The target was a Fur family transcriptional regulator from an Alphaproteobacteria bacterium.

Target sequence: MKSKSTSELKASIHRVEEICKSNKLGLTEIRRQVFEIIVKNNKPIKAYEILDKISNINNKPSHPPTVYRAIDFLIENGFVHKLNSINSFVGCFHPKAHKECYFLICKKCNIYQECCDDSLKDRISKTAIHNNFVISNTTLEIEGHCLDCSQK

Starting minibinder sequence: MSEEERYRKFAKEVVYMWRNYAEEKQELKKIVKAWIKSEGLDLDKVLEALRKYYPDEEELIEVLQ

Predicted starting complex, target first:
């Protein structure tokens, strides 16, 4: 995976701004800053690292609940995903397909890739129906090693 | 605001952070202790408020001690 270019970052921010405007959501400065930190990072980032980066950007200690609630807002609205297996946060590059995407995580270098596969989602849904189960949320995180790390 | 209410509100925010972000216990401990200091609060009084208003959060209370 490559670092996001300046234009890709601006497009991601603009997309969040447009969605927030359309849905009448308050995209506060702290919420925007937290989103930028997460999507700018090449690797999944932990909540305490986000807090530290916010403090550095603002040249003052952050108010922890405010930063944590900004993360909650971004997750709640599908702009950010929490990777439960590594307790870290990543940006969503496909907001409209948020619930249809899965993650590959390299355990050695922590590079991740968002994968969107409708046929896998359909199979999971059919399995739940067969077992008389109603899905409220699906999280699929696949841990392994990228080709580069597996060849070392 | 009374001192008791100030500590109760602070304890409420600590519980929120614990319930949602305690994956890194030692980092959360450091964050909370630094936050207590920056607010000019007393750790022992924060612990007292946690024991009084959130007694079921036994692990949180233990981590902060």
């Amino acid at each position: 995976m490559k670092s996001k270019s300046t234009s890709e970052l601006k497009a991601s921010i603009h997309r969040v701004e447009e969605i927030c405007k359309s849905n009448k959501l308050g995209l506060t400065e702290i919420r925007r800053q937290v989103f930028e930190i997460i999507v700018k990072n090449n690797k999944p980032i932990k909540a305490y690292e986000i807090l530290d980066k916010i403090s550095n950007i603002n040249n003052k200690p952050s108010h922890p609940p405010t930063v944590y609630r900004a993360i909650d807002f971004l997750i709640e609205n599908g702009f950010v995903h929490k990777l439960n297996s590594i307790n870290s946060f990543v940006g969503c590059f496909h907001p409209k397909a948020h619930k249809e995407c899965y993650f590959l995580i390299c355990k050695k270098c922590n590079i991740y890739q968002e994968c969107c596969d409708d046929s896998l989602k359909d199979r999971i849904s059919k399995t739940a129906i067969h077992n008389n189960f109603v899905i409220s949320n699906t999280t699929l995180e696949i841990e392994g090693h990228c080709l580069d790390c597996s060849q070392k | 605001m009374s001192e008791e209410e100030r500590y109760r509100k602070f304890a409420k925010e600590v519980v929120y952070m614990w319930r949602n972000y305690a994956e890194e216990k030692q980092e959360l401990k450091k964050i909370v202790k630094a936050w207590i200091k920056s607010e000019g609060l007393d750790l022992d009084k924060v612990l007292e408020a946690l024991r009084k208003y959130y007694p079921d959060e036994e692990e949180l209370i233990e981590v902060l001690q």

All structures and effects on binding described here were predicted by computer, and none was measured.

The first variant, Y21D+E24D, was expected to be a much weaker binder than the starting design, which served as the template. The binder's Y21, on helix 1, had rested against the target's A47, Y68, I71 and F89, with hydrogen bonds to D72 and the backbone of Y68. E24, in the following loop, had lain against the target's K46 and Y48 and formed a salt bridge with K46. The variant could not be placed reliably on the target. Aspartate at 21 would remove the ring from a largely hydrophobic patch and bring a negative charge near the target's D72, although this pair alone could not show which substitution mattered.

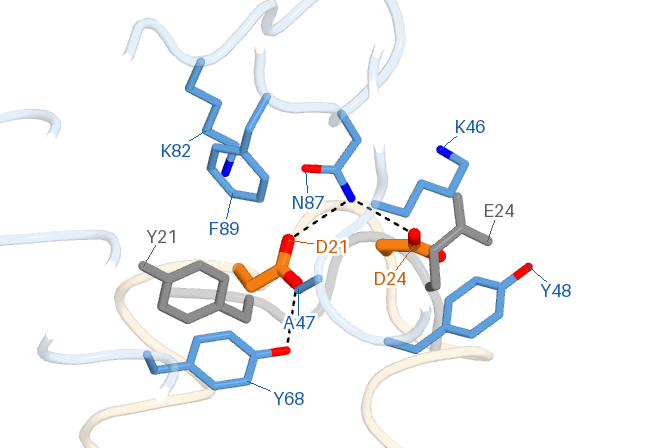
Y21D+E24D, with the old side chains in gray, the new ones in orange and the target's residues, including K46, Y48, Y68 and F89, in blue. Only one of the repeated predictions is pictured each time, with dashes for its possible hydrogen bonds; the text counts only contacts that most of the models share.

With E23L+E27G, the prediction was for a far weaker binder. In the template, the loop residue E23 formed a salt bridge with the target's K82 and touched N87, while E27 on helix 2 leaned on the target's Y48. No trustworthy complex emerged for the variant. Leucine cannot pair with a lysine's charge, and glycine both removes a side chain and tends to destabilize a helix, so either could have contributed.

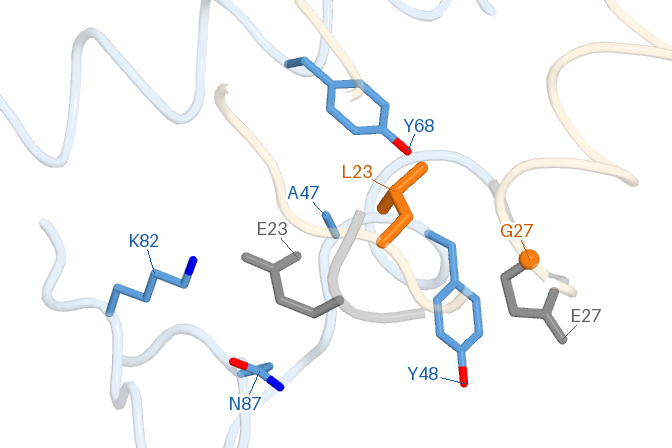
E23L+E27G laid onto the earlier design's pose, near the target's Y48, K82 and N87.

E13W, on helix 1, was expected to make the design a much weaker binder. The glutamate had sat against the target's P65 and paired with the positive charge of R69. With tryptophan there, the binder's placement became uncertain. Since this was a single substitution, it marked position 13 as sensitive, probably because the salt bridge was lost, the bulky ring fitted poorly, or both.

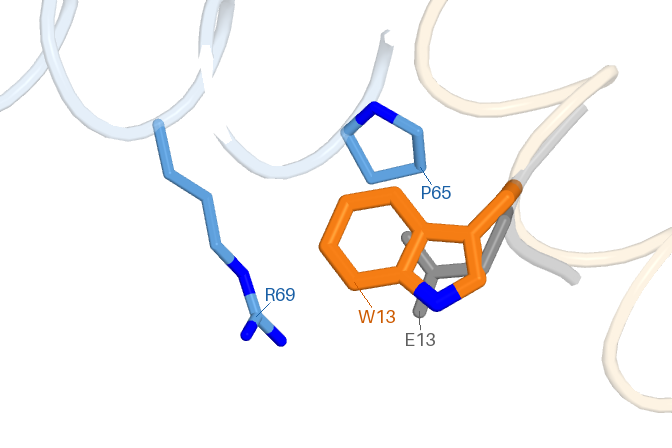
E13W beside the target's P65 and R69.

The variant carrying S38Q was expected to be a stronger binder. Serine at this position on helix 2 had made no lasting contact with the target. Glutamine reached a target loop, where it lay against P61 and formed a hydrogen bond to the backbone of S62. Its extra length probably let it span a gap that serine could not, and its amide is a good partner for exposed backbone. This variant became the template.

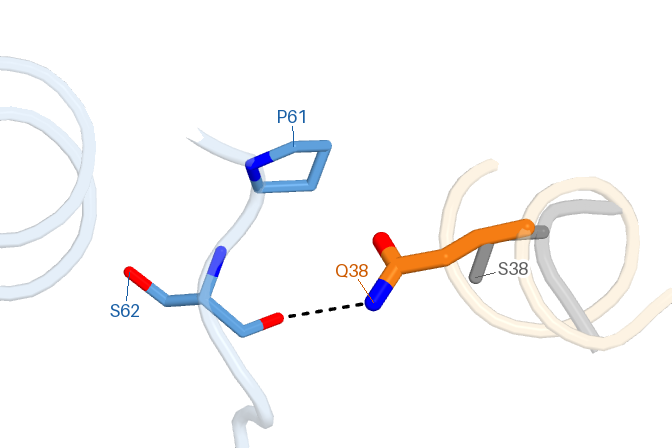
S38Q with the target's P61 and S62.

Q26E+L28M, both on helix 2, gave a design predicted to be a stronger binder than the S38Q template. Position 26 had no persistent contact with the target as either glutamine or glutamate. At position 28, leucine had only grazed the target's Y68, whereas methionine settled against it. A longer, more flexible side chain meeting the tyrosine was a plausible source of the gain, but the added charge at 26 could also have helped, and the two were not separated. Both were carried forward, so the template now held Q26E+L28M+S38Q.

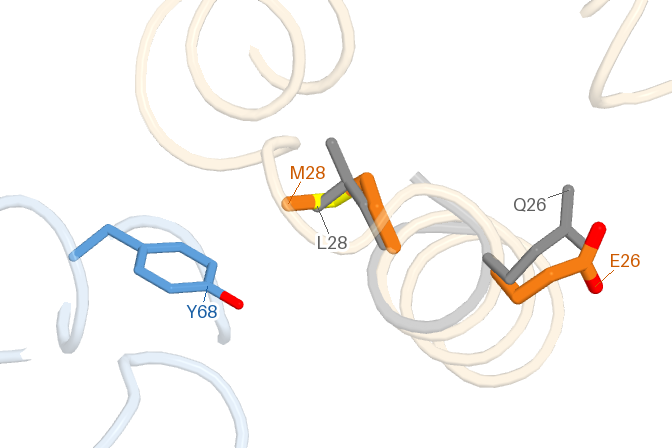
Q26E+L28M, shown with the target's Y68.

For W35F+D56E, expected binding was about the same as the template's. The binder's W35, on helix 2, had covered the target's H63, P64 and P65, and phenylalanine covered the same stretch. Aromatic rings generally sit well against proline and histidine, which may be why the smaller one sufficed. The loop position 56 did not engage the target with either acid. The binder's Q38 lost its contact with P61 at no evident cost, and the template was kept.

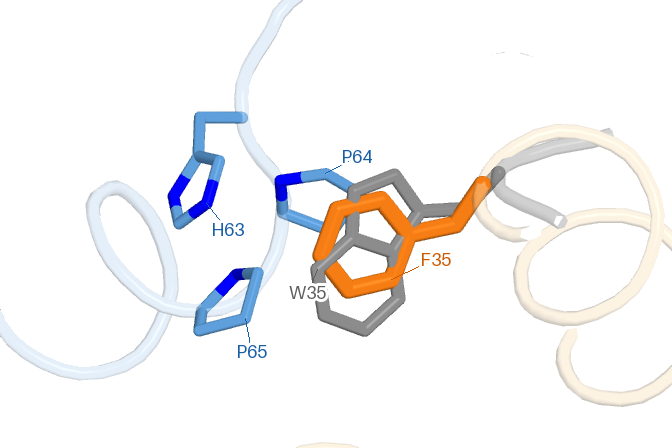
W35F against the target's H63, P64 and P65.

On its own, E23L was expected to yield a far weaker binder. It removed the glutamate that had paired with the target's K82 and touched N87, and the variant had no dependable position on the target. This substitution was therefore damaging without E27G, whose own effect remained unknown. The likely reason was that a lysine and an asparagine offer a charged, polar surface that suits a carboxylate much better than leucine.

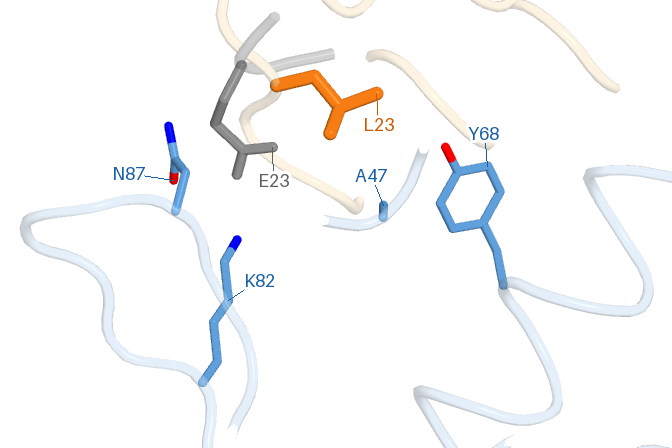
E23L near the target's K82 and N87, with A47 and Y68 also drawn.

W35F alone was predicted to be neither a stronger nor a weaker binder. Phenylalanine again took over the tryptophan's contacts with the target's H63, P64 and P65. The larger ring system and its NH group thus appeared dispensable here. With no gain, the template retained W35.

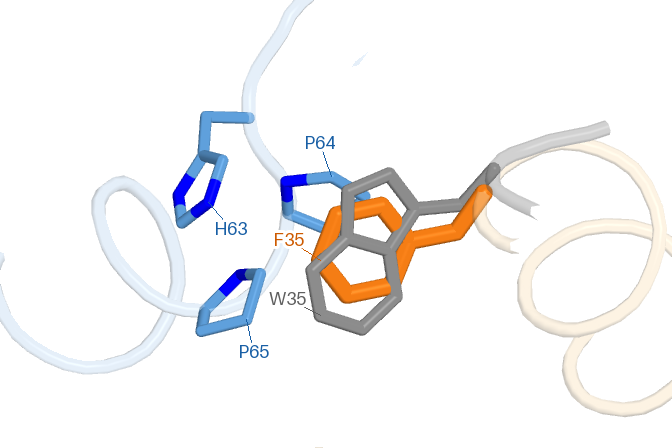
The single substitution W35F, with the target's H63, P64 and P65.

Expected binding was essentially unchanged by E39Q. The glutamate, on helix 2, had only brushed the target's H63, and glutamine made no consistent contact, suggesting that the charge at 39 contributed little. The neighboring Q38 also lost its hydrogen bond to the backbone of the target's S62, so that bond alone did not seem to account for the benefit of S38Q. The substitution was not adopted.

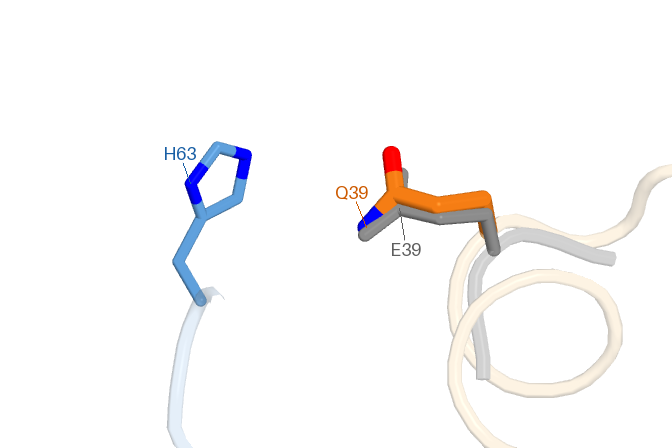
E39Q near the target's H63.

The V63L variant was expected to bind about as well as the template. The binder's position 63 lay on helix 4, and neither valine nor leucine there engaged the target. Exchanging similar hydrophobic side chains outside the interface apparently made little difference, and valine was kept.

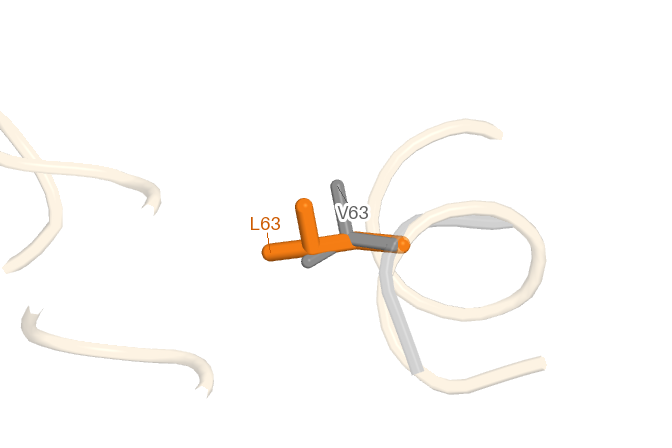
V63L, with no target residue close enough to be drawn.

M28E also came out level with the template in predicted binding. Methionine had rested on the target's Y68, and glutamate kept that contact while adding a hydrogen bond to the same residue. Tyrosine offers both a ring and a polar group, so it can accommodate either kind of long, flexible partner. The new bond may have been offset by the cost of drawing a charged group out of water. M28 stayed in the template.

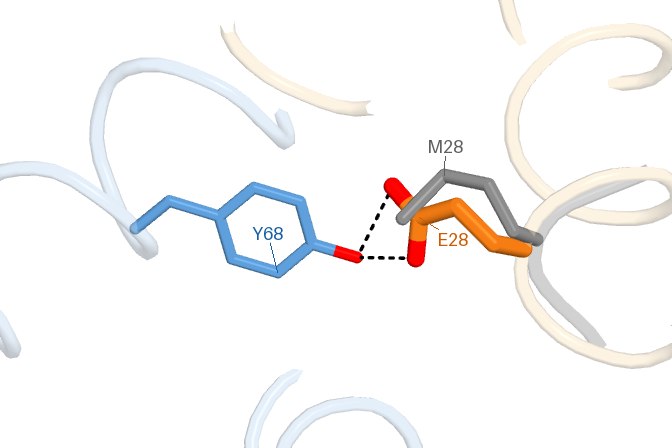
M28E beside the target's Y68.

With E57D, the design was expected to be no stronger or weaker a binder. This loop position made no regular contact with the target before or after the substitution, which shortened the side chain and preserved its charge. The template was left as it was.

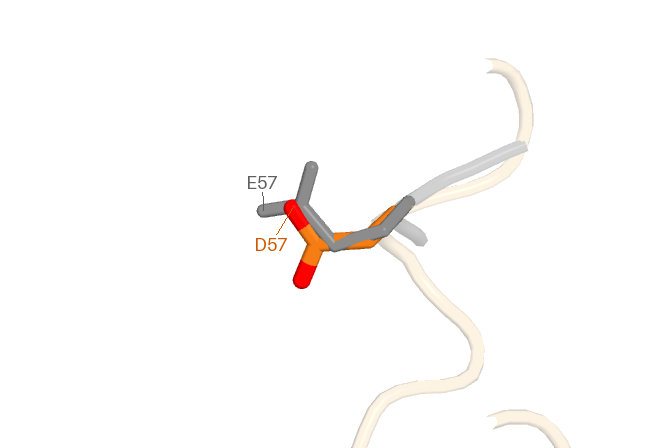
E57D, which has no target residue near enough to be shown.

E24D by itself left predicted binding about where it had been. The glutamate had touched the target's K46 and Y48 and formed a salt bridge with K46, while the shorter aspartate held none of these contacts steadily. A direct salt bridge at 24 therefore seemed unnecessary. The result also pointed to Y21D as the main cause of the loss in Y21D+E24D, though that pair had been made on an earlier template. E24 was retained.

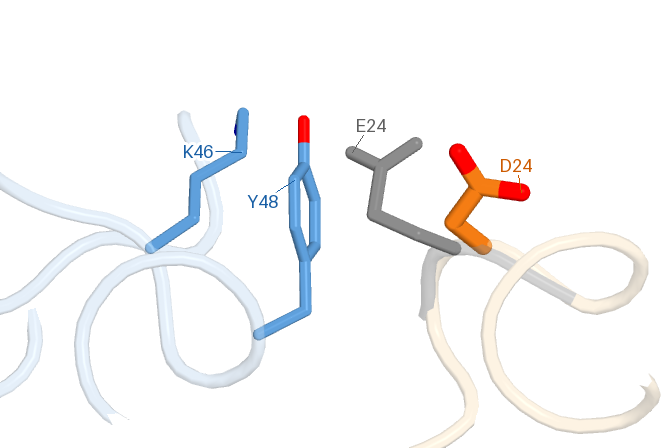
E24D with the target's K46 and Y48.

At the same position, E24L was expected to produce a much weaker binder. Leucine still lay against the target's Y48 but lost the contact and salt bridge with K46. The missing bridge could not be the whole explanation, because aspartate had lost it too without penalty. More likely, a negative charge near K46 helped even without direct pairing, or this binder loop needed a polar side chain. The template kept its glutamate.

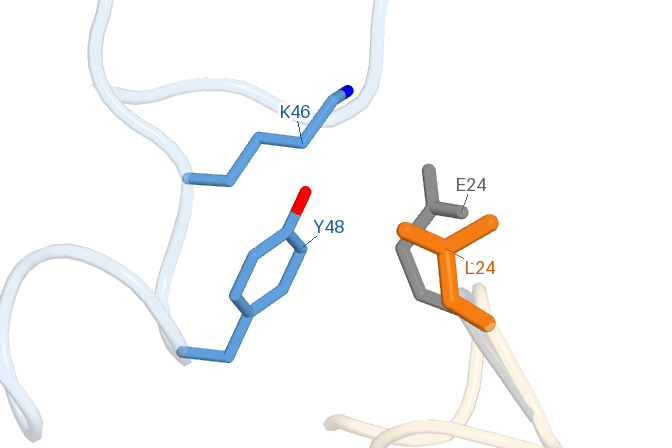
E24L with the target's K46 and Y48.

A far weaker binder was predicted for E13K+Y21W. The template's E13 had touched the target's P65 and paired with R69, and Y21 had fitted among A47, Y68, I71, D72 and F89, hydrogen bonding to D72 and the Y68 backbone. The modelled complex of the variant was too uncertain to assign new contacts. Lysine at 13 would face a like charge on R69, while tryptophan at 21 would add bulk and remove the tyrosine's hydroxyl. Either could explain the loss, and the variant was set aside.

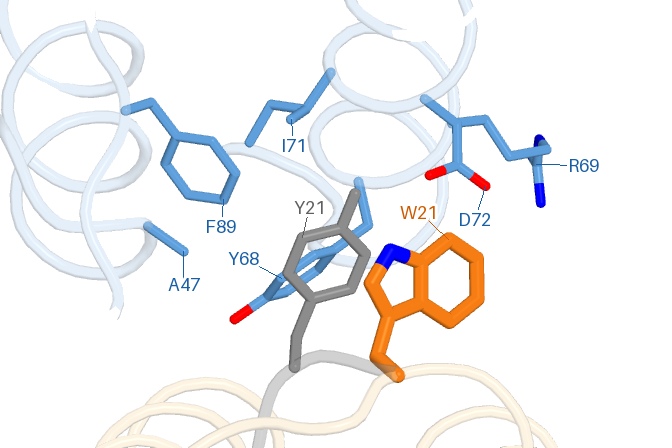
Y21W among the target's A47, Y68, R69, I71, D72 and F89.

W35F+E57D was expected to be a binder of much the same strength as the template. Phenylalanine once more lay over the target's H63, P64 and P65, and position 57 stayed out of the interface. The binder's Q38 lost its contact with P61, as it had in W35F+D56E. Two substitutions that were neutral separately remained so together, and neither was carried forward.

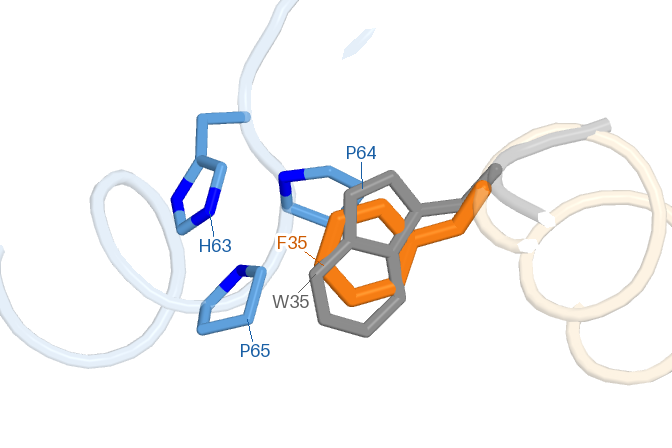
W35F from the W35F+E57D variant, beside the target's H63, P64 and P65.

A22G+E39Q made no appreciable difference to expected binding. The loop position 22 had no sustained target contact as alanine or glycine, and the added flexibility appeared to be tolerated. As before, E39Q removed a marginal contact with the target's H63, and Q38 lost its hydrogen bond to the S62 backbone. The template was unchanged.

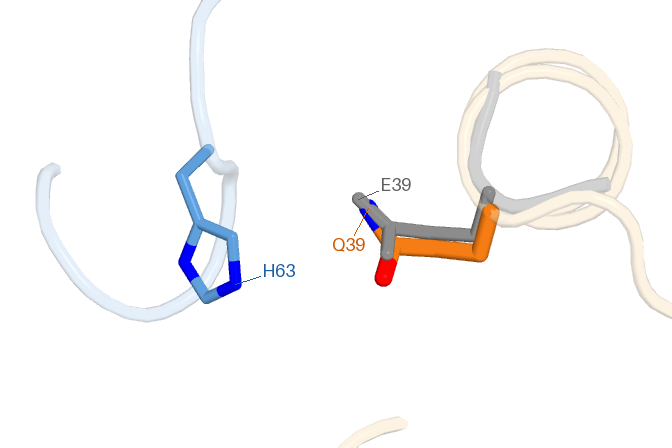
E39Q from the A22G+E39Q variant, near the target's H63.

The best design overall was Q26E+L28M+S38Q. It was expected to be a much stronger binder than the starting design, and its interface was predicted with confidence.

Final sequence: MSEEERYRKFAKEVVYMWRNYAEEKEEMKKIVKAWIKQEGLDLDKVLEALRKYYPDEEELIEVLQ

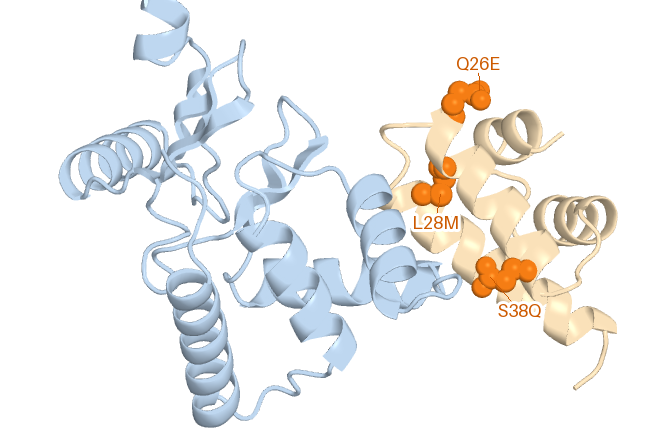
The whole final complex, with the target in pale blue, the binder in pale orange and the side chains that differ from the start as orange spheres.

Against this target, the predictions favored a central patch of aromatic and hydrophobic contacts supported by acidic side chains. At binder position 21, they favored tyrosine, which met the target's A47, Y68, I71 and F89 and hydrogen bonded to D72, although its replacements were tried only in pairs. The binder's Y16, M17 and I31 added contacts with the target's Y48, L51, P64, P65, Y68, R69 and D72, but were never varied. Position 35 accepted either tryptophan or phenylalanine over the target's H63, P64 and P65.

The favored acids were glutamate at 13 facing the target's R69, glutamate at 23 facing K82, and glutamate or aspartate at 24 near K46. Long, flexible side chains were favored where shorter ones had made little contact: glutamine at 38 toward the target's P61 and S62, and methionine or glutamate at 28 against Y68, both assessed alongside E26. Conservative substitutions outside the interface gained little. The clearest thing to avoid was a hydrophobic replacement for the acid at 13, 23 or 24, since each one tried was expected to give a much weaker binder.